# Designing a minibinder against an Actinomycetes glyoxalase

Target, a glyoxalase from Actinomycetes: MSNIVKVIARVTVPELATAVPFYQELGGAEDASTFQYAGVHLASVSPFLLLSGDKAAEFSDRRATLVVRSLNPVTTALHRAGGRILDGPAPGPNGHRMIARHPDGSVFEYIELPS

Starting minibinder: SVSEEDLAELQEKLKEMKSLEEIKEAVASFVEEVLSSNNPEEVEKLINKLIDFLAQNYSLEYVVELYEVIQKVMNQ

This is the structural model for those sequences.
Amino acid sequence: MSNIVKVIARVTVPELATAVPFYQELGGAEDASTFQYAGVHLASVSPFLLLSGDKAAEFSDRRATLVVRSLNPVTTALHRAGGRILDGPAPGPNGHRMIARHPDGSVFEYIELPS
Amino acid sequence: SVSEEDLAELQEKLKEMKSLEEIKEAVASFVEEVLSSNNPEEVEKLINKLIDFLAQNYSLEYVVELYEVIQKVMNQ
């Protein structure tokens, strides 16, 4: 039984328009959804989230978003192995979310499925 | 007309919802009501505040999907 059900990879790129076609081809996505907010330009090209713009660095410290069935085994594993919760857990639309640093220093966001 | 108090009420409801699909429906309904009941200046203000709330409270992966819903309603 696998706790991680989906991986959404974050990729920081210089410009979305240049990058989207490659990631669409690579992942097989027919459509790309775009969004601009507060200096960040985002493109959802499943399974990738592309980021660019002046504020992209604020969101580039996280390598991916891991969608999980439960945060409990993640929290337990982090405590056992010397990882650290950096933010959360906190309520979100599909369950609880948190940001964690793994023992190797890599940073991931976790989203818990509601049910 | 739809007010900032109505927006605050939506924000509290969204925090209790358990499914992205449910959240998309609530957001779409709110935007439809704002468009039908408010002048353009008020529409812009309320929609920008809604977008700010979503970006502060949800993962960016989900915010892109919710923004797409907002755009779809706005462009009907």

All structures and binding outcomes here are computed predictions, not measurements.

## Candidate 1

Q: The starting design has no reliable bound position, so Q71, in its fourth helix, has no assignable contacts. What does Q71→E do?

A: Predicted binding is essentially unchanged, and the start remains the working design. The added negative charge still leaves the binder's placement uncertain.

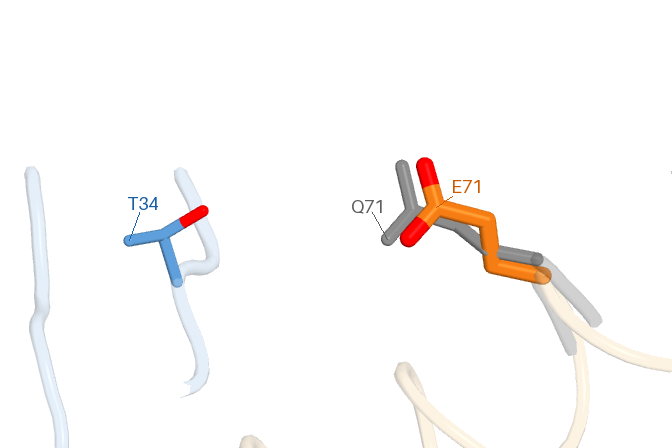
Q71→E near target T34, with the old side chain gray, the new one orange and target residues blue. Dashes in these pictures mark polar contacts in a single prediction; the discussion ignores those that don't recur across predictions.

## Candidate 2

Q: Binder Y67, also in helix 4, likewise has no assignable contacts. What follows from Y67→G?

A: Predicted binding is improved, and this becomes the working design. The binder now takes a defined position, with G67 just grazing target F35. Glycine offers little contact itself, so removing the bulky ring probably lets the helix settle against the target.

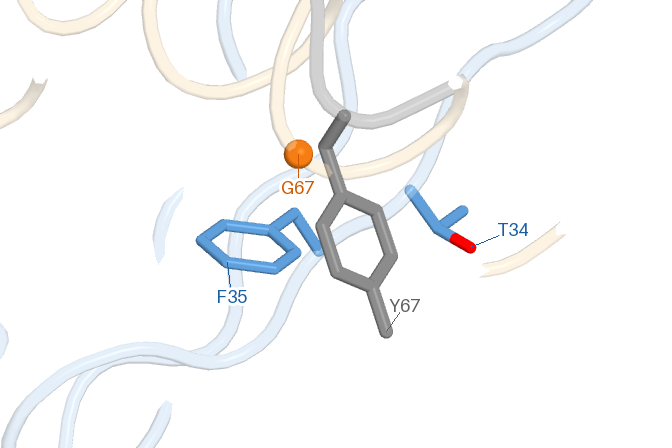
Y67→G beside target T34 and F35.

## Candidate 3

Q: Binder loop residue S59 rests on target I111, and G67 grazes target F35. In helix 4, E61 contacts target I8, L49 and T65, hydrogen-bonds to T65 and forms a salt bridge with R10, though it lies near the like-charged E109. How does S59→I/E61→L/G67→M fare?

A: Predicted affinity is far lower, and the binder loses its defined position. Leucine cannot make the glutamate's polar contacts, and methionine may crowd position 67, but the replacements' effects cannot be separated.

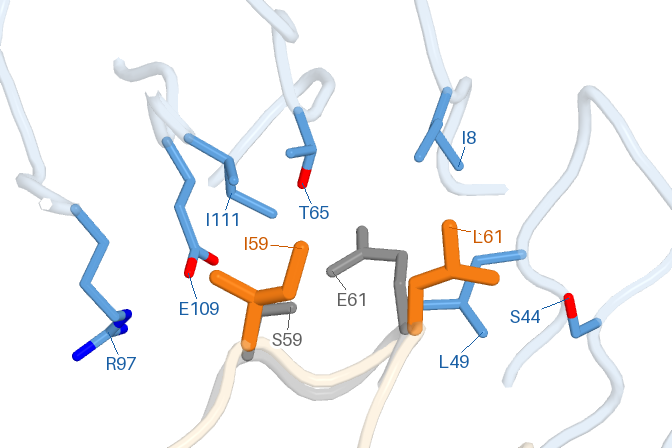
E61→L and S59→I laid onto the earlier design's pose, with target I8, L49, T65, E109 and I111.

## Candidate 4

Q: Along binder helix 4, V64 sits against target S33, T34, L42 and S44, while G67 brushes target F35 and Q71 leans on it. What about V64→L/G67→Y/Q71→E?

A: This candidate scores below the working design and cannot be placed reliably. Restoring Y67 is a plausible cause, given the effect of removing it, although the other replacements may contribute.

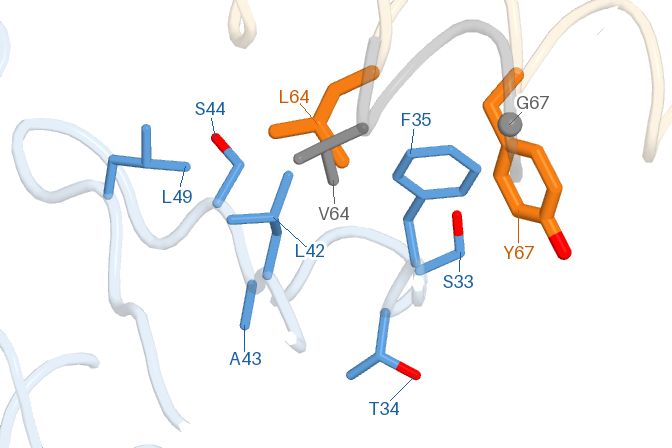
V64→L and G67→Y with target S33, T34, F35, L42 and S44.

## Candidate 5

Q: Binder V64 meets the target's strands at S33, T34, L42 and S44. What does V64→Y do alone?

A: It is predicted to diminish binding. Y64 hydrogen-bonds to the backbone of target S33 and touches S33, F35, L42, A43 and S44, while binder K18 gains a backbone hydrogen bond with target N94. However, binder Y62, V63 and E68 lose their packing against target N94, F35 and S33, respectively. The large ring seems to gain contacts by displacing its own helix.

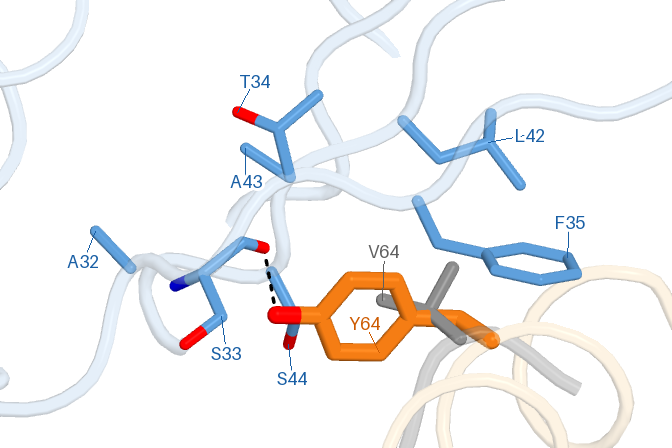
V64→Y among target S33, F35, L42, A43 and S44.

## Candidate 6

Q: A55, in binder helix 3, touches target Y37. What is the effect of A55→F?

A: Predicted affinity is higher, and the replacement joins the working design. F55 reaches target F35, L42 and F59 as well as Y37, probably filling a hydrophobic, largely aromatic patch that alanine leaves open. Binder N48 and D52 also engage target Y37, and binder L60 meets target R10.

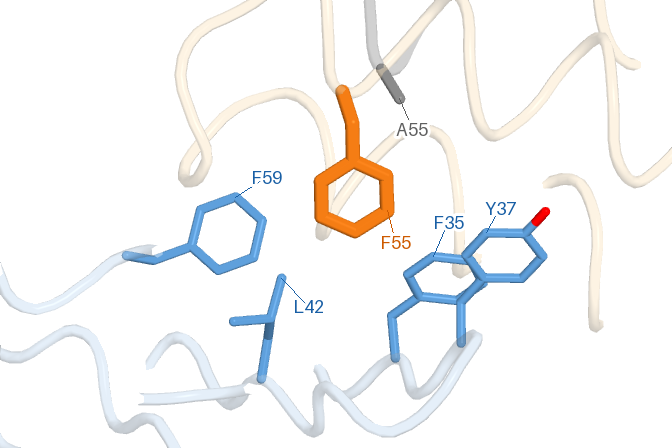
A55→F with target F35, Y37, L42 and F59.

## Candidate 7

Q: Binder L20, in helix 2, only skims target N94, while binder S59 and helix 4 residue Y62 lie against target I111. How does L20→M/S59→H/Y62→D compare?

A: Predicted binding is reduced. M20 contacts target P93, H59 contacts target R97, E109 and I111 with a hydrogen bond to E109, and D62 hydrogen-bonds to target N94. Binder D52 loses its packing against target Y37. Losing the Y62 ring may outweigh the gains, but this combination does not isolate it.

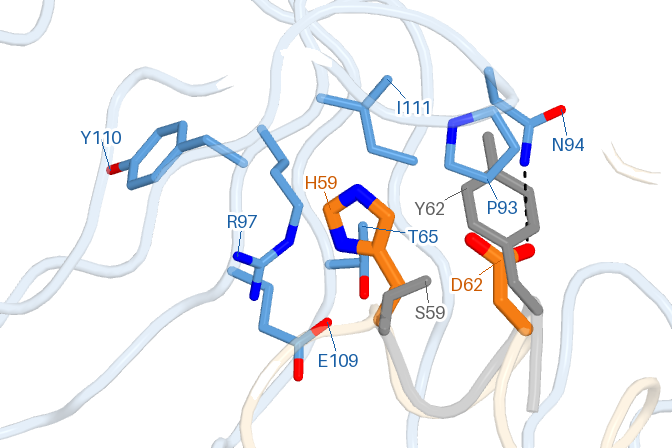
S59→H and Y62→D near target N94, R97, E109 and I111.

## Candidate 8

Q: In binder helix 2, L20 skims target N94 and I23 rests on target P93. Q56, in helix 3, has no consistent partner. What happens with L20→M/I23→Y/Q56→K?

A: The set is predicted to boost binding, and all three enter the working design. M20 meets target P93, Y23 covers target G92 and P93, and K56 brushes target R97. Binder S19 gains a backbone hydrogen bond with target P93, binder Y58 reaches target G92, and binder Y62 hydrogen-bonds to target N94, though binder S59 leaves target I111. A closer fit around P93 likely explains the shared gain.

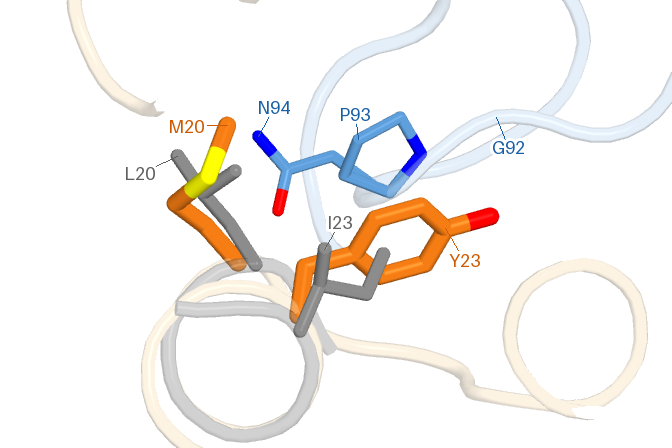
I23→Y and L20→M beside target G92, P93 and N94.

## Candidate 9

Q: Binder Y62 now contacts target P93, N94 and I111 and hydrogen-bonds to N94. What does Y62→F do?

A: It is expected to reduce affinity. F62 retains only target P93, and binder S19, M20 and Y23 lose contacts around target G92 and P93. Binder Q71 gains a hydrogen bond to the target Q36 backbone, while binder E61 nears the negative target E109. The tyrosine hydroxyl appears to help hold the arrangement around P93 together.

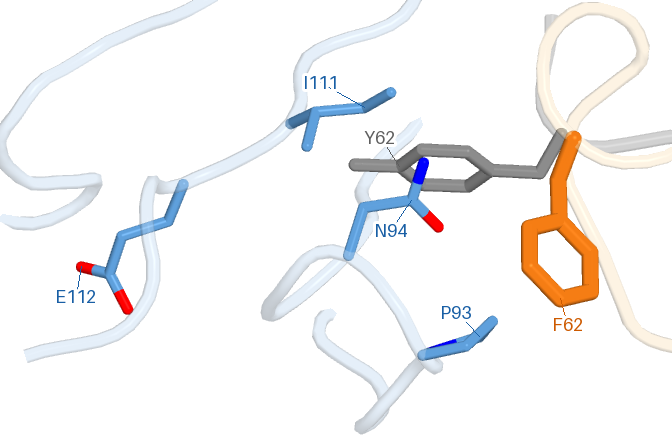
Y62→F with target P93, N94, I111 and E112.

## Candidate 10

Q: Binder E61 touches target I8 and T65, with a salt bridge to R10 and a hydrogen bond to T65. How does E61→S fare?

A: Predicted affinity is lower. S61 only grazes target I8 and L49, apparently too short for the old hydrogen bond and lacking the charge to pair with arginine. New contacts from binder S59 to target E109 and binder V64 to target S44 do not compensate.

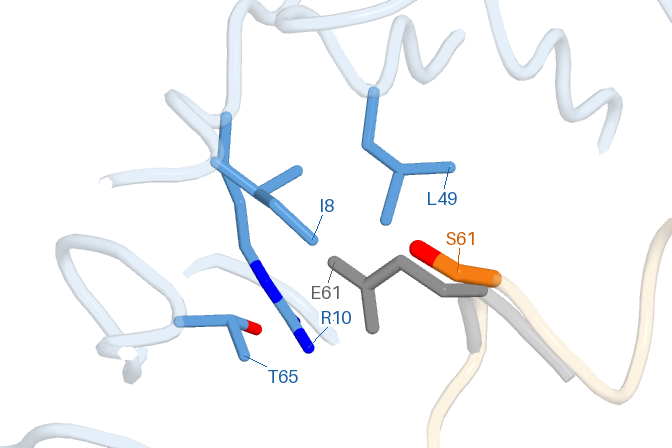
E61→S among target I8, R10, L49 and T65.

## Candidate 11

Q: M17, in a binder loop, makes glancing contact with target G92. What follows from M17→H?

A: Predicted binding is about unchanged, so M17 stays. H17 packs against and hydrogen-bonds to target H96, and binder K18 gains a backbone hydrogen bond with target N94. Binder S19 loses its bond to target P93, and binder Y62 its packing against target N94, so gains and losses may cancel.

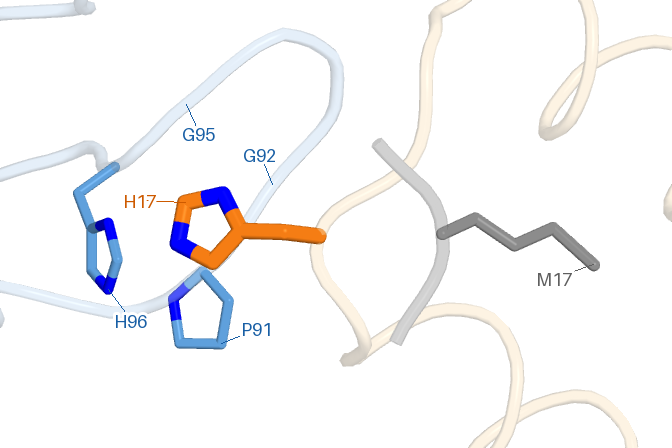
M17→H near target P91, G92, G95 and H96, with the old binder laid onto the new pose.

## Candidate 12

Q: E68, in binder helix 4, touches and hydrogen-bonds to target S33. What is the effect of E68→D?

A: Predicted binding is reduced. D68 still touches S33 but loses the hydrogen bond, probably because it is shorter. Binder E61 and V64 gain some packing, but E61 approaches the like charge of target E109, and binder L60 leaves target R10.

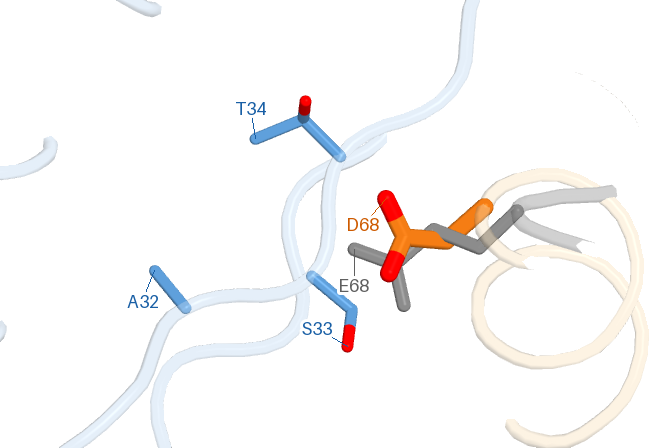
E68→D beside target A32, S33 and T34.

## Candidate 13

Q: Binder Y23 lies across target G92 and P93. How does Y23→V compare?

A: It scores below the working design. V23 reaches only P93, binder Y58 leaves target G92, and binder Y62 loses its hydrogen bond to target N94. Binder S59 and E61 gain packing, with E61 again near target E109. The broad ring likely supports neighboring contacts in a way a small branched side chain cannot.

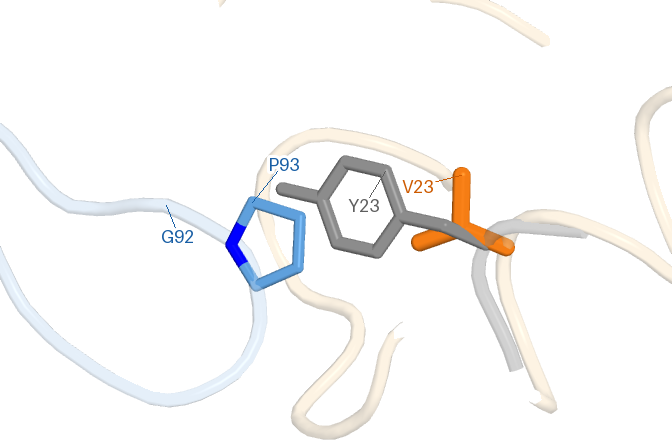
Y23→V with target G92 and P93.

## Candidate 14

Q: L60, in binder helix 4, nestles among target R10, L42, L49 and F59. What does L60→F do?

A: It is predicted to diminish binding sharply. F60 keeps only target L49 and F59. Binder E61 loses its salt bridge with target R10 and nears target E109, and binder N48 loses packing against target Y37. Despite added packing by binder S59 and V64, the ring seems to fit this pocket poorly.

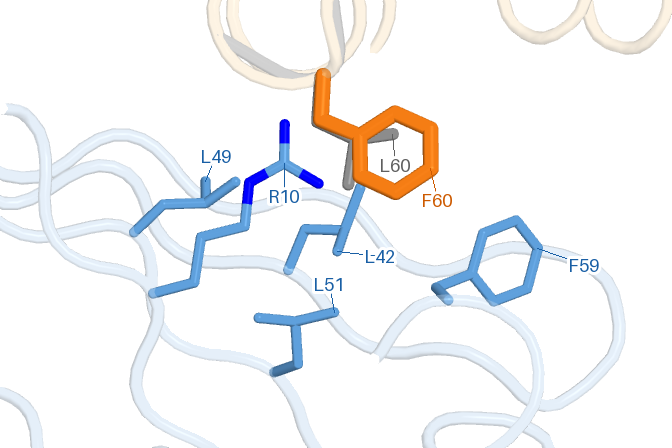
L60→F among target R10, L42, L49, L51 and F59.

## Candidate 15

Q: I51, in binder helix 3, leans on target F35 and Y37. What happens with I51→L?

A: Predicted binding is roughly unchanged, and the working design keeps I51. Leucine touches the same rings, although binder V63 loses contact with target F35. This spot apparently accepts either hydrophobic shape.

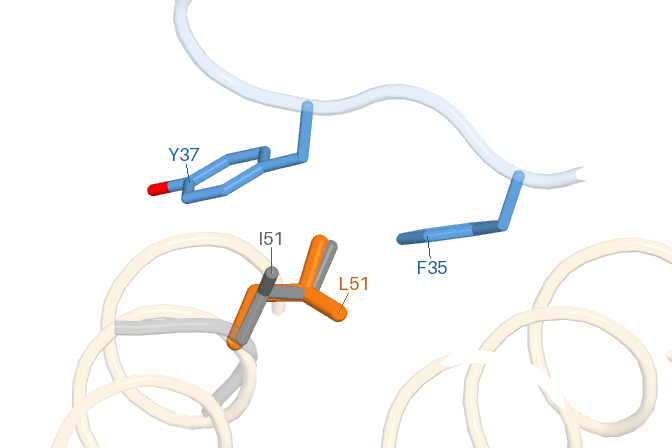
I51→L beside target F35 and Y37.

## Candidate 16

Q: Binder loop residue S19 forms a backbone-to-backbone hydrogen bond with target P93. How does S19→R fare?

A: Predicted affinity is far lower, and no dependable bound position remains. The contact alone does not explain this, since arginine has the same backbone groups. Its long, charged side chain may crowd the target or alter the loop.

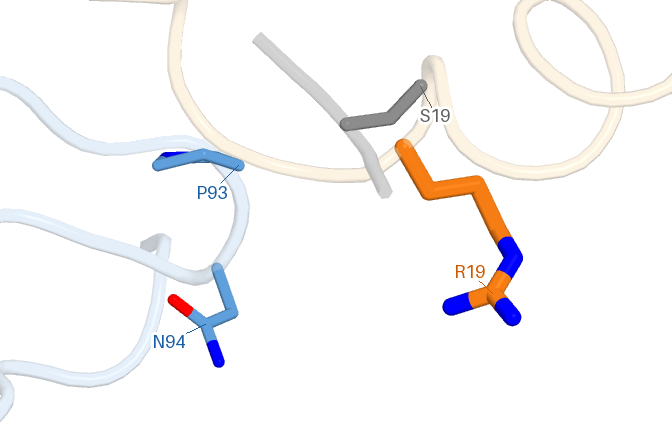
S19→R near target P93 and N94.

## The final design and what the target wants

The best design is candidate 8, which carries L20→M/I23→Y/A55→F/Q56→K/Y67→G. It scores far above the start and has a confidently predicted interface.

Final minibinder: SVSEEDLAELQEKLKEMKSMEEYKEAVASFVEEVLSSNNPEEVEKLINKLIDFLFKNYSLEYVVELGEVIQKVMNQ

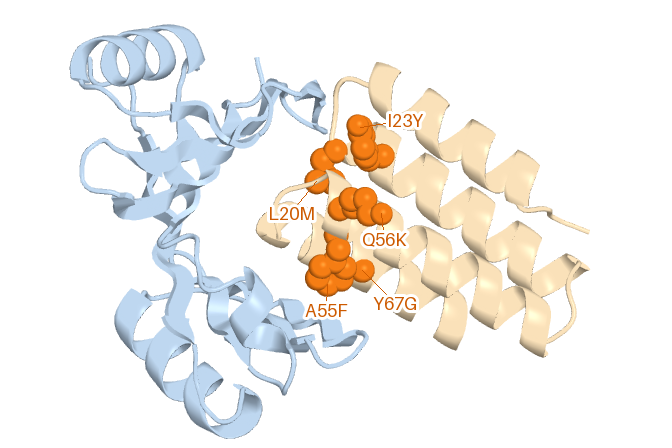
The final complex, with the target pale blue, the binder pale orange and side chains that differ from the start as orange spheres.

On the target's hydrophobic patch around F35, Y37, L42 and F59, the predictions favor an aromatic ring at binder position 55 and either isoleucine or leucine at 51. Along helix 4 they favor restraint in size: leucine at 60, valine at 64 and glycine at 67.

They also favor polar side chains with enough reach. Glutamate at binder position 61 engages target R10 and T65, and glutamate at 68 reaches target S33.

Around target G92, P93 and N94, the predictions favor tyrosines at binder positions 23 and 62, with serine at 19. Binder M20 and K56 belong to the best design, but neither is tested alone.

The predictions argue against aromatic bulk at binder positions 60, 64 and 67, arginine at 19, shorter side chains at 23, 61 and 68, and removing the hydroxyl at 62. New contacts tend to bring no predicted gain when they cost established ones nearby.